Student: What kind of surface does this minibinder cover on its target, the terminase from Gemella? Here are the starting sequences, with the target possibly just one domain of the protein.

Target: MKKFLLEKINQPDNILEIEKVNRYMQFVELIAKLKQDIKKQGVTIVVENGSQSYIKTHPAIAEISKLNTSMLAIERTWNFKVDYIEDINDDDLI

Binder: SLSRAEIFERAVEVIEQIIEAKERGDREAVRRLARAGLAFLDKHGGKDSQFARVLKLPIEKMAQN

Here is the predicted structure of the unmutated complex.
Amino acid sequence: MKKFLLEKINQPDNILEIEKVNRYMQFVELIAKLKQDIKKQGVTIVVENGSQSYIKTHPAIAEISKLNTSMLAIERTWNFKVDYIEDINDDDLI
Amino acid sequence: SLSRAEIFERAVEVIEQIIEAKERGDREAVRRLARAGLAFLDKHGGKDSQFARVLKLPIEKMAQN
Repeated sequence: MKKFLLEKINQPDNILEIEKVNRYMQFVELIAKLKQDIKKQGVTIVVENGSQSYIKTHPAIAEISKLNTSMLAIERTWNFKVDYIEDINDDDLI
Repeated sequence: SLSRAEIFERAVEVIEQIIEAKERGDREAVRRLARAGLAFLDKHGGKDSQFARVLKLPIEKMAQN
């Protein structure tokens, strides 16, 4: 078995990174589905309440914004965690 | 070179198109769209970008079935 696989399995941080990747994938897929809903229904919808009607933005737009925020937060933890496993920056060269 | 937002939007567009192709039962289109999306990420996502590598995963998942 390759040592790379053993490092992934035996390190709790790698397990947490896998979960973050799975969550990110689900968020990307969900954004695509929400965009499909907007494409089918329009960026604005008409809301009727008895004798009154008004135009509002499609609710999926706010959900996409929330998902984008969550995904940016996940991305920050990736860059930080992957880059510092063994002091892999080039500070030694100075 | 493309910005991170441009790369993300293109990957999402590919996934939207794959969803549409699946709804109409067009498996040839699913495979073609997935291949195009993966090639786009290889060409424009950068070898050092963990962001681009992770964006391949939902495309690959959608193409498997």

Tutor: It covers a mostly helical face. The target's Tyr24, Met25, Val28, Ile31, Ala32, Met71 and Trp78 offer nonpolar surface, bordered by polar residues such as Glu29, Lys35, Gln36, Lys39 and Glu75. The binder lays its first and third helices against them. None of these binders has been made or tested, so every structure and outcome is a prediction.

Student: How does L57I/M62A fare? In the binder's third helix, Leu57 rests on the target's Met25, and Met62 on its Glu29.

Tutor: The calculation strongly disfavors it and finds no reliable bound arrangement. Isoleucine branches close to the backbone and alanine has little reach, so either could loosen the packing, but their effects can't be separated.

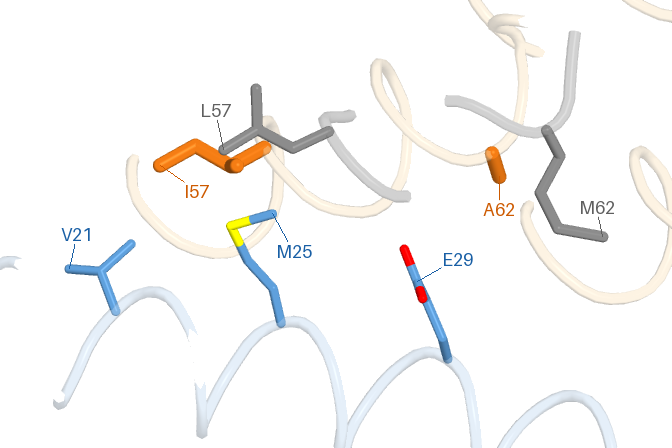
L57I/M62A near the target's Val21, Met25 and Glu29, with old side chains in gray, new ones in orange and target residues in blue. Only one of the repeated predictions is pictured each time, with dashes for its possible hydrogen bonds; the text follows the consensus of the predictions, so the two can differ.

Student: What about F51L? Phe51, also in the third helix, lies against the target's Glu75.

Tutor: That is favored, and it becomes the parent sequence on which further changes are made. Leu51 packs against the target's Tyr24 instead. An aromatic ring is probably a better partner for a nonpolar side chain than a charged glutamate is.

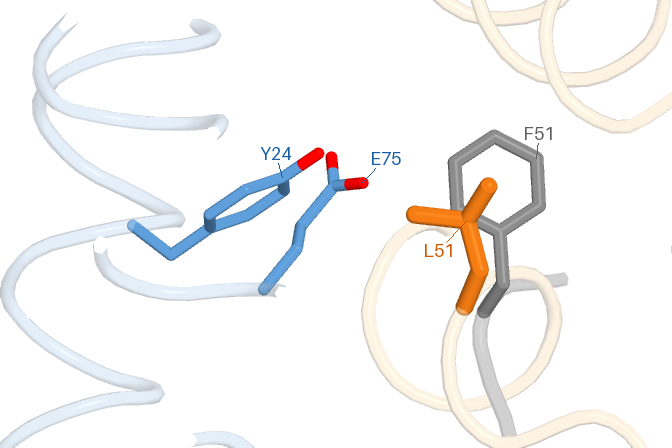
F51L with the target's Tyr24 and Glu75.

Student: Next is R53F/P58Y, in the same helix. Arg53 only grazes the target's Val82, while Pro58 sits on its Met25 and Val28.

Tutor: The calculation favors this variant, so both changes join the parent sequence. Phe53 nestles against the target's Lys8, Ile9, Phe80 and Val82. Tyr58 keeps proline's partners and also reaches Glu29. Some contacts are lost: the binder's Ile15 eases off Ala32, its Met62 leaves Glu29, and its Lys61 no longer forms a salt bridge with Glu29. The rings plausibly compensate by burying more nonpolar surface, and removing proline may steady the helix, though neither change can be credited alone.

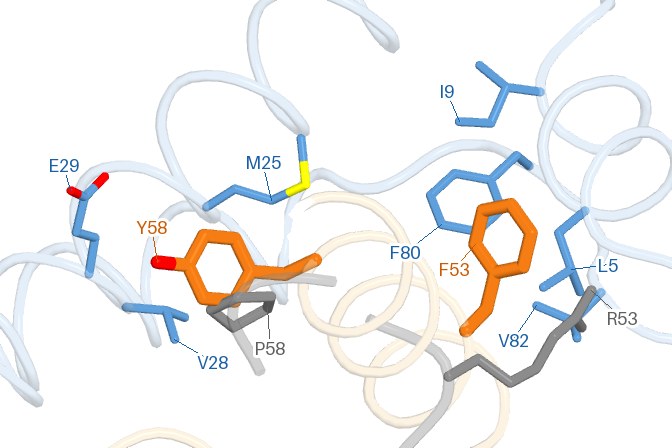
R53F/P58Y among the target's Leu5, Ile9, Met25, Val28, Glu29, Phe80 and Val82.

Student: And E16Q/F53V? Phe53 has the partners you just described. Glu16, in the first helix, lies against the target's Ala32, Lys35 and Gln36, with a backbone hydrogen bond to Gln36 and a salt bridge to Lys39.

Tutor: It is heavily disfavored, with no dependable placement on the target. Glutamine lacks the charge that pairs with Lys39, and valine is much smaller than phenylalanine. Either loss could be responsible.

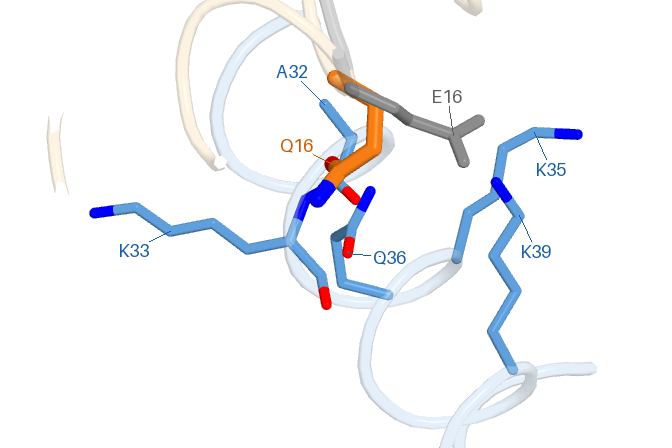
E16Q laid onto the parent's pose, beside the target's Ala32, Lys33, Lys35, Gln36 and Lys39.

Student: Take R4E/Q50W. Arg4, in the first helix, leans on the target's Leu72 and forms a salt bridge with Glu75. Gln50, in the third, packs against Trp78 and Phe80 and hydrogen-bonds to the Phe80 backbone.

Tutor: This pair is disfavored by a wide margin, and the binder's position becomes uncertain. Glutamate at position 4 would face a like charge, while a bulky tryptophan may be unable to reproduce glutamine's hydrogen bond.

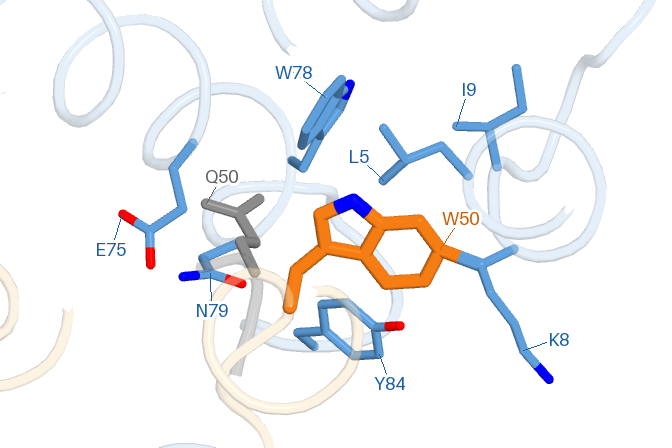
Q50W with the target's Leu5, Lys8, Ile9, Glu75, Trp78, Asn79 and Tyr84.

Student: What happens with R4L alone, at that same site by the target's Leu72 and Glu75?

Tutor: The calculation strongly disfavors it, and no convincing complex emerges. This time the effect belongs to one position. Leucine could in principle pack against Leu72 but cannot pair with Glu75, which suggests that arginine's charge and reach matter.

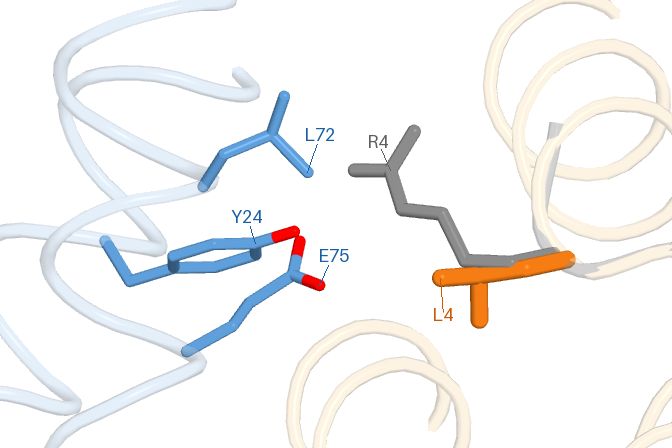
R4L laid onto the parent's pose, near the target's Tyr24, Leu72 and Glu75.

Student: Then R4Y/E20N/E23A, all in the first helix? Arg4 holds its salt bridge, while Glu20 and Glu23 now only brush the target's Gln36 and Lys40, respectively.

Tutor: It is sharply disfavored and cannot be placed with confidence. Tyrosine is large but uncharged, so losing the Glu75 pairing could be enough, although the other changes may contribute.

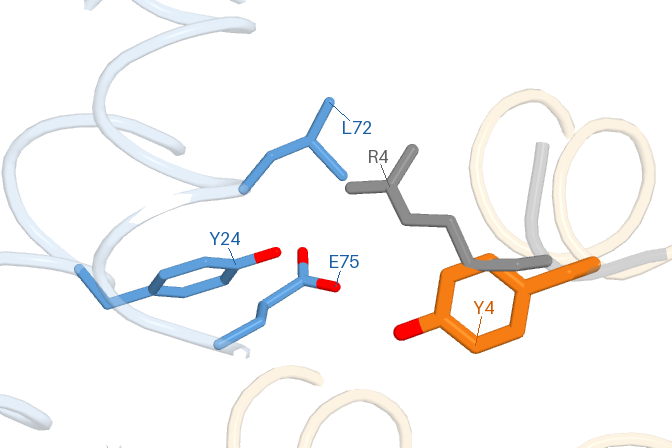
R4Y laid onto the parent's pose, near the target's Tyr24, Leu72 and Glu75.

Student: How about I15L/E16R? Ile15 makes slight contact with the target's Val28 and Ala32, and Glu16 sits between its Lys35 and Lys39.

Tutor: The calculation comes out firmly against it, with no trustworthy pose. Arginine would bring positive charge to those lysines, a likely source of repulsion. The milder leucine change can't be judged separately.

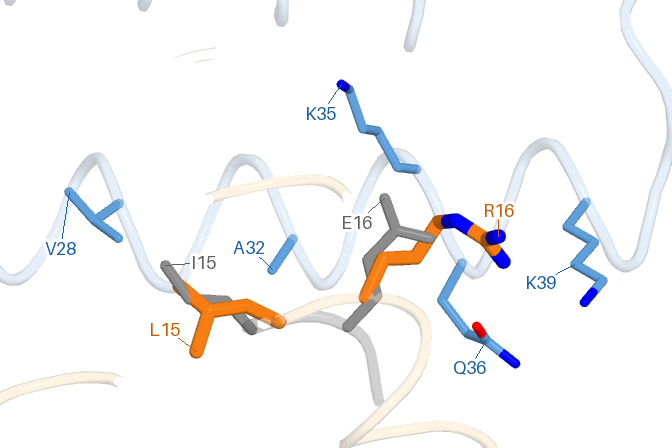
I15L/E16R with the target's Val28, Ala32, Lys35, Gln36 and Lys39.

Student: Consider R4L/E16L/E60L. Arg4 and Glu16 pair with the target's Glu75 and Lys39, and Glu60, in the third helix, has no lasting contact with the target.

Tutor: That variant is strongly disfavored, and its binding mode is unresolved. Both salt bridges become impossible. Since R4L already does badly alone, we learn little about the other leucines.

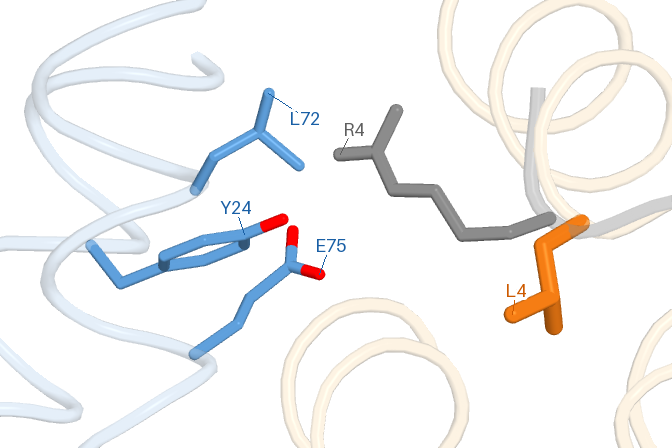
R4L laid onto the parent's pose, with the target's Tyr24, Leu72 and Glu75.

Student: What does I15P do on its own? Ile15 still only skims the target's Val28 and Ala32.

Tutor: It is heavily disfavored, leaving no credible docking. Such light contacts hardly explain that. More likely, proline, which lacks a backbone amide hydrogen, distorts the middle of the helix that carries Arg4 and Glu16.

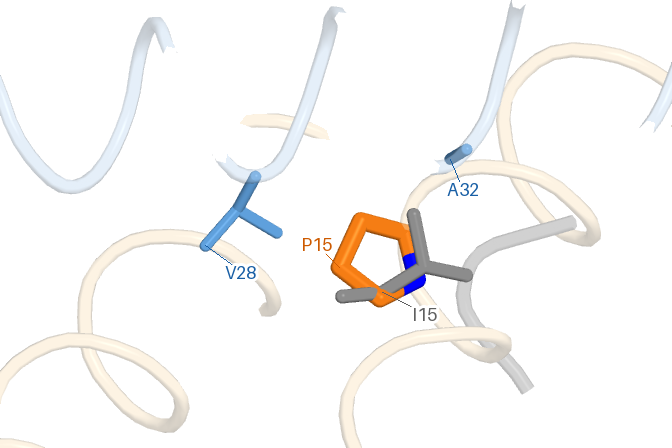
I15P laid onto the parent's pose, by the target's Val28 and Ala32.

Student: Now E16M/S49P/Y58K. Glu16 bridges to the target's Lys39, Ser49 at the start of the third helix grazes Val82, and Tyr58 covers Met25, Val28 and Glu29.

Tutor: The calculation disfavors it greatly and settles on no firm pose. Methionine removes a negative charge beside lysines, and lysine replaces a ring on a largely nonpolar patch. Both are plausible costs, and the proline's share is unknown.

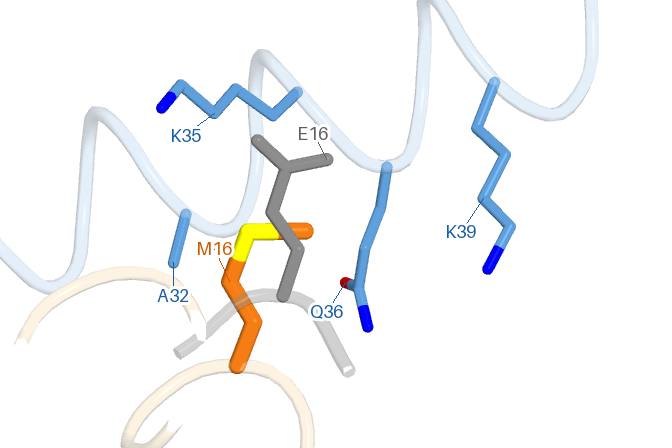
E16M with the target's Ala32, Lys35, Gln36 and Lys39.

Student: And E16W alone, where glutamate meets the target's Ala32, Lys35, Gln36 and Lys39?

Tutor: It is strongly disfavored too, with no reliable complex, so changing this position is enough by itself. Tryptophan may crowd the site, but what all the replacements so far share is the loss of negative charge.

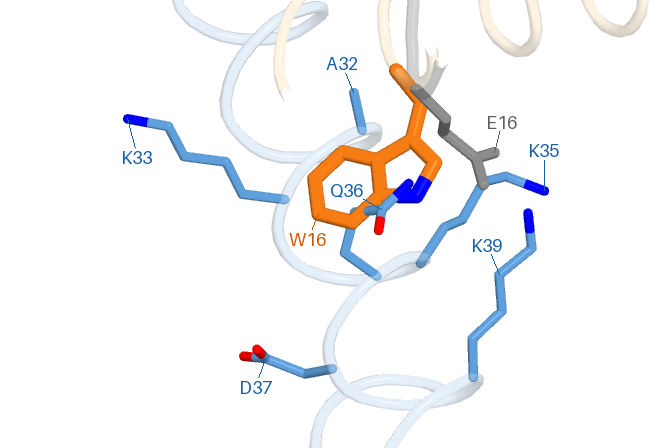
E16W laid onto the parent's pose, among the target's Ala32, Lys33, Lys35, Gln36, Asp37 and Lys39.

Student: What of R4N/E23T? Arg4 contacts the target's Leu72 and Glu75, and Glu23 is just within reach of its Lys40.

Tutor: Here the calculation is markedly unfavorable, and the binder finds no clear seat. Asparagine is polar but short and neutral, so polarity apparently cannot stand in for arginine, though the threonine's effect isn't isolated.

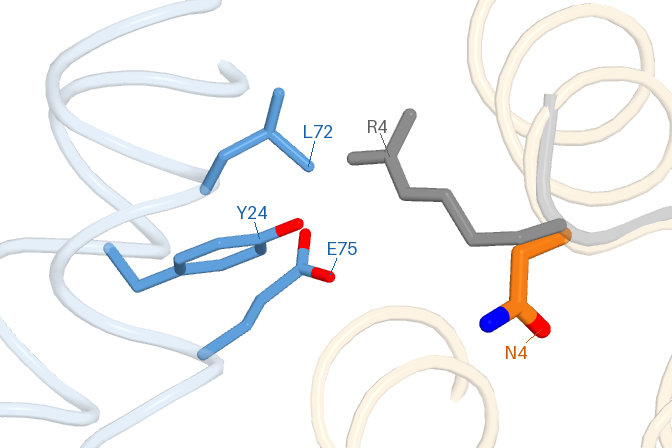
R4N laid onto the parent's pose, near the target's Tyr24, Leu72 and Glu75.

Student: How does E16M/S49L/L57F come out? Glu16 pairs with the target's Lys39, Ser49 brushes Val82, and Leu57 rests on Met25.

Tutor: It is disfavored by a large margin, and the binder shifts on the target. Met16 and Leu49 make no stable contact, Phe57 only grazes the target's Ile85, and the binder's Ile19 comes off Ala32. Losing the salt bridge or forcing a ring into leucine's place might cause the move.

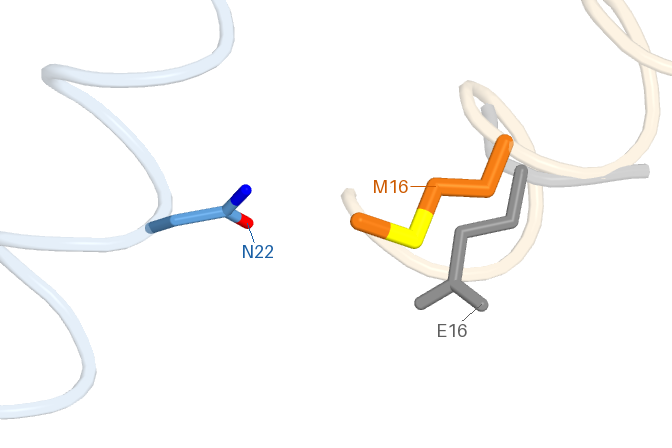
E16M, with the parent binder laid onto the new pose, near the target's Asn22.

Student: Next is V14T/E20D/S49P. Val14, in the first helix, has no consistent target contact. Glu20 lightly touches the target's Gln36, and Ser49 its Val82.

Tutor: This one is favored by the calculation, and all three changes enter the parent sequence. Asp20 hydrogen-bonds to Gln36, while Thr14 stays off the interface and Pro49 still just grazes Val82. The shorter acid may be better placed for that bond, and proline often suits the start of a helix, but no change is isolated. The gain comes even though the binder's loop residue Asp48 now approaches the like-charged Glu75 of the target. It also suggests that proline was not the main trouble in E16M/S49P/Y58K.

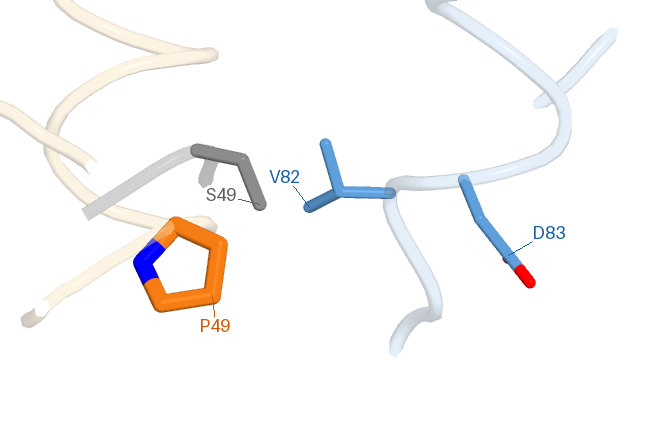
S49P beside the target's Val82 and Asp83.

Student: And E9K/I19T/L57V? In the first helix, Glu9 forms a salt bridge with the target's Lys35 and Ile19 packs against Gln36. Leu57 lies on Leu5 and Met25.

Tutor: The calculation strongly disfavors it, yielding no secure placement. Lys9 would face another lysine, and threonine and valine both offer less nonpolar surface than the residues they replace. Any of these could contribute.

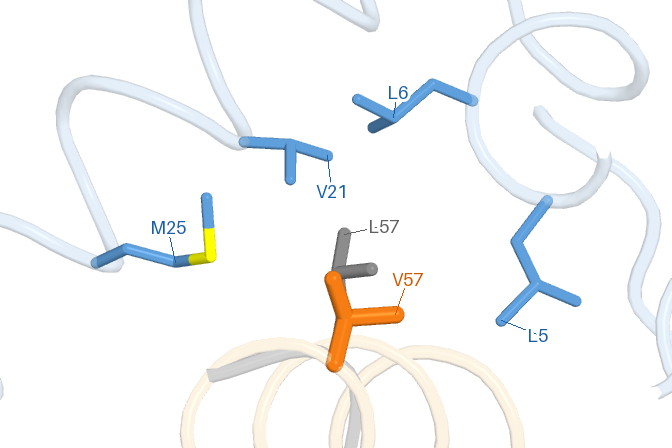
L57V laid onto the parent's pose, with the target's Leu5, Leu6, Val21 and Met25.

Student: Which design is best overall, then?

Tutor: The one carrying V14T/E20D/S49P/F51L/R53F/P58Y. It is strongly favored over the starting design, and its interface is predicted with confidence.

Final binder: SLSRAEIFERAVETIEQIIDAKERGDREAVRRLARAGLAFLDKHGGKDPQLAFVLKLYIEKMAQN

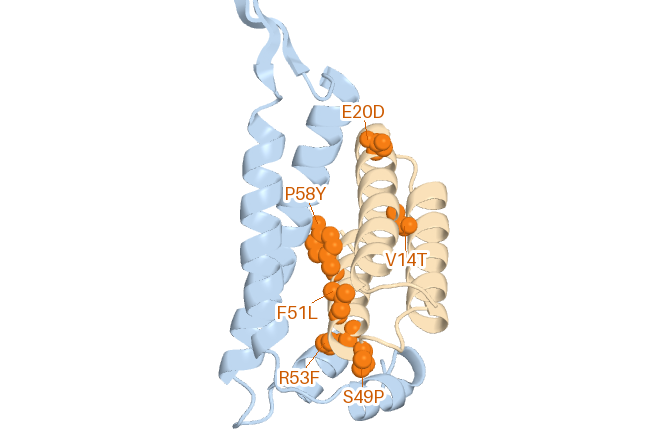
The whole final complex, with the target in pale blue, the binder in pale orange and side chains that differ from the start as orange spheres.

Student: So what does this target want from a binder?

Tutor: The predictions favor nonpolar packing flanked by matched charges. On the binder's first helix, they favor arginine at position 4 for the target's Glu75 and glutamate at 16 for its Lys39, each supported by a single change. In the best model, Glu9 also pairs with Lys35 and Asp20 bonds to Gln36. Phe8 covers Ile31 and Met71, and Val12 covers Ala32, though neither was varied.

On the third helix, they favor leucine at 51 against the target's Tyr24 and, as a pair, aromatic rings at 53 and 58, the former by Ile9, Phe80 and Val82 and the latter over Met25, Val28 and Glu29. Val54, Leu55 and Leu57 fill out the nonpolar face, and Gln50 bonds to the target's Phe80 backbone.

The calculation argues against removing or reversing the charges at positions 4 and 16, and against proline in the middle of the first helix. Replacing Gln50 or Leu57, or giving up either ring, also looks risky, though those changes only ever came with others.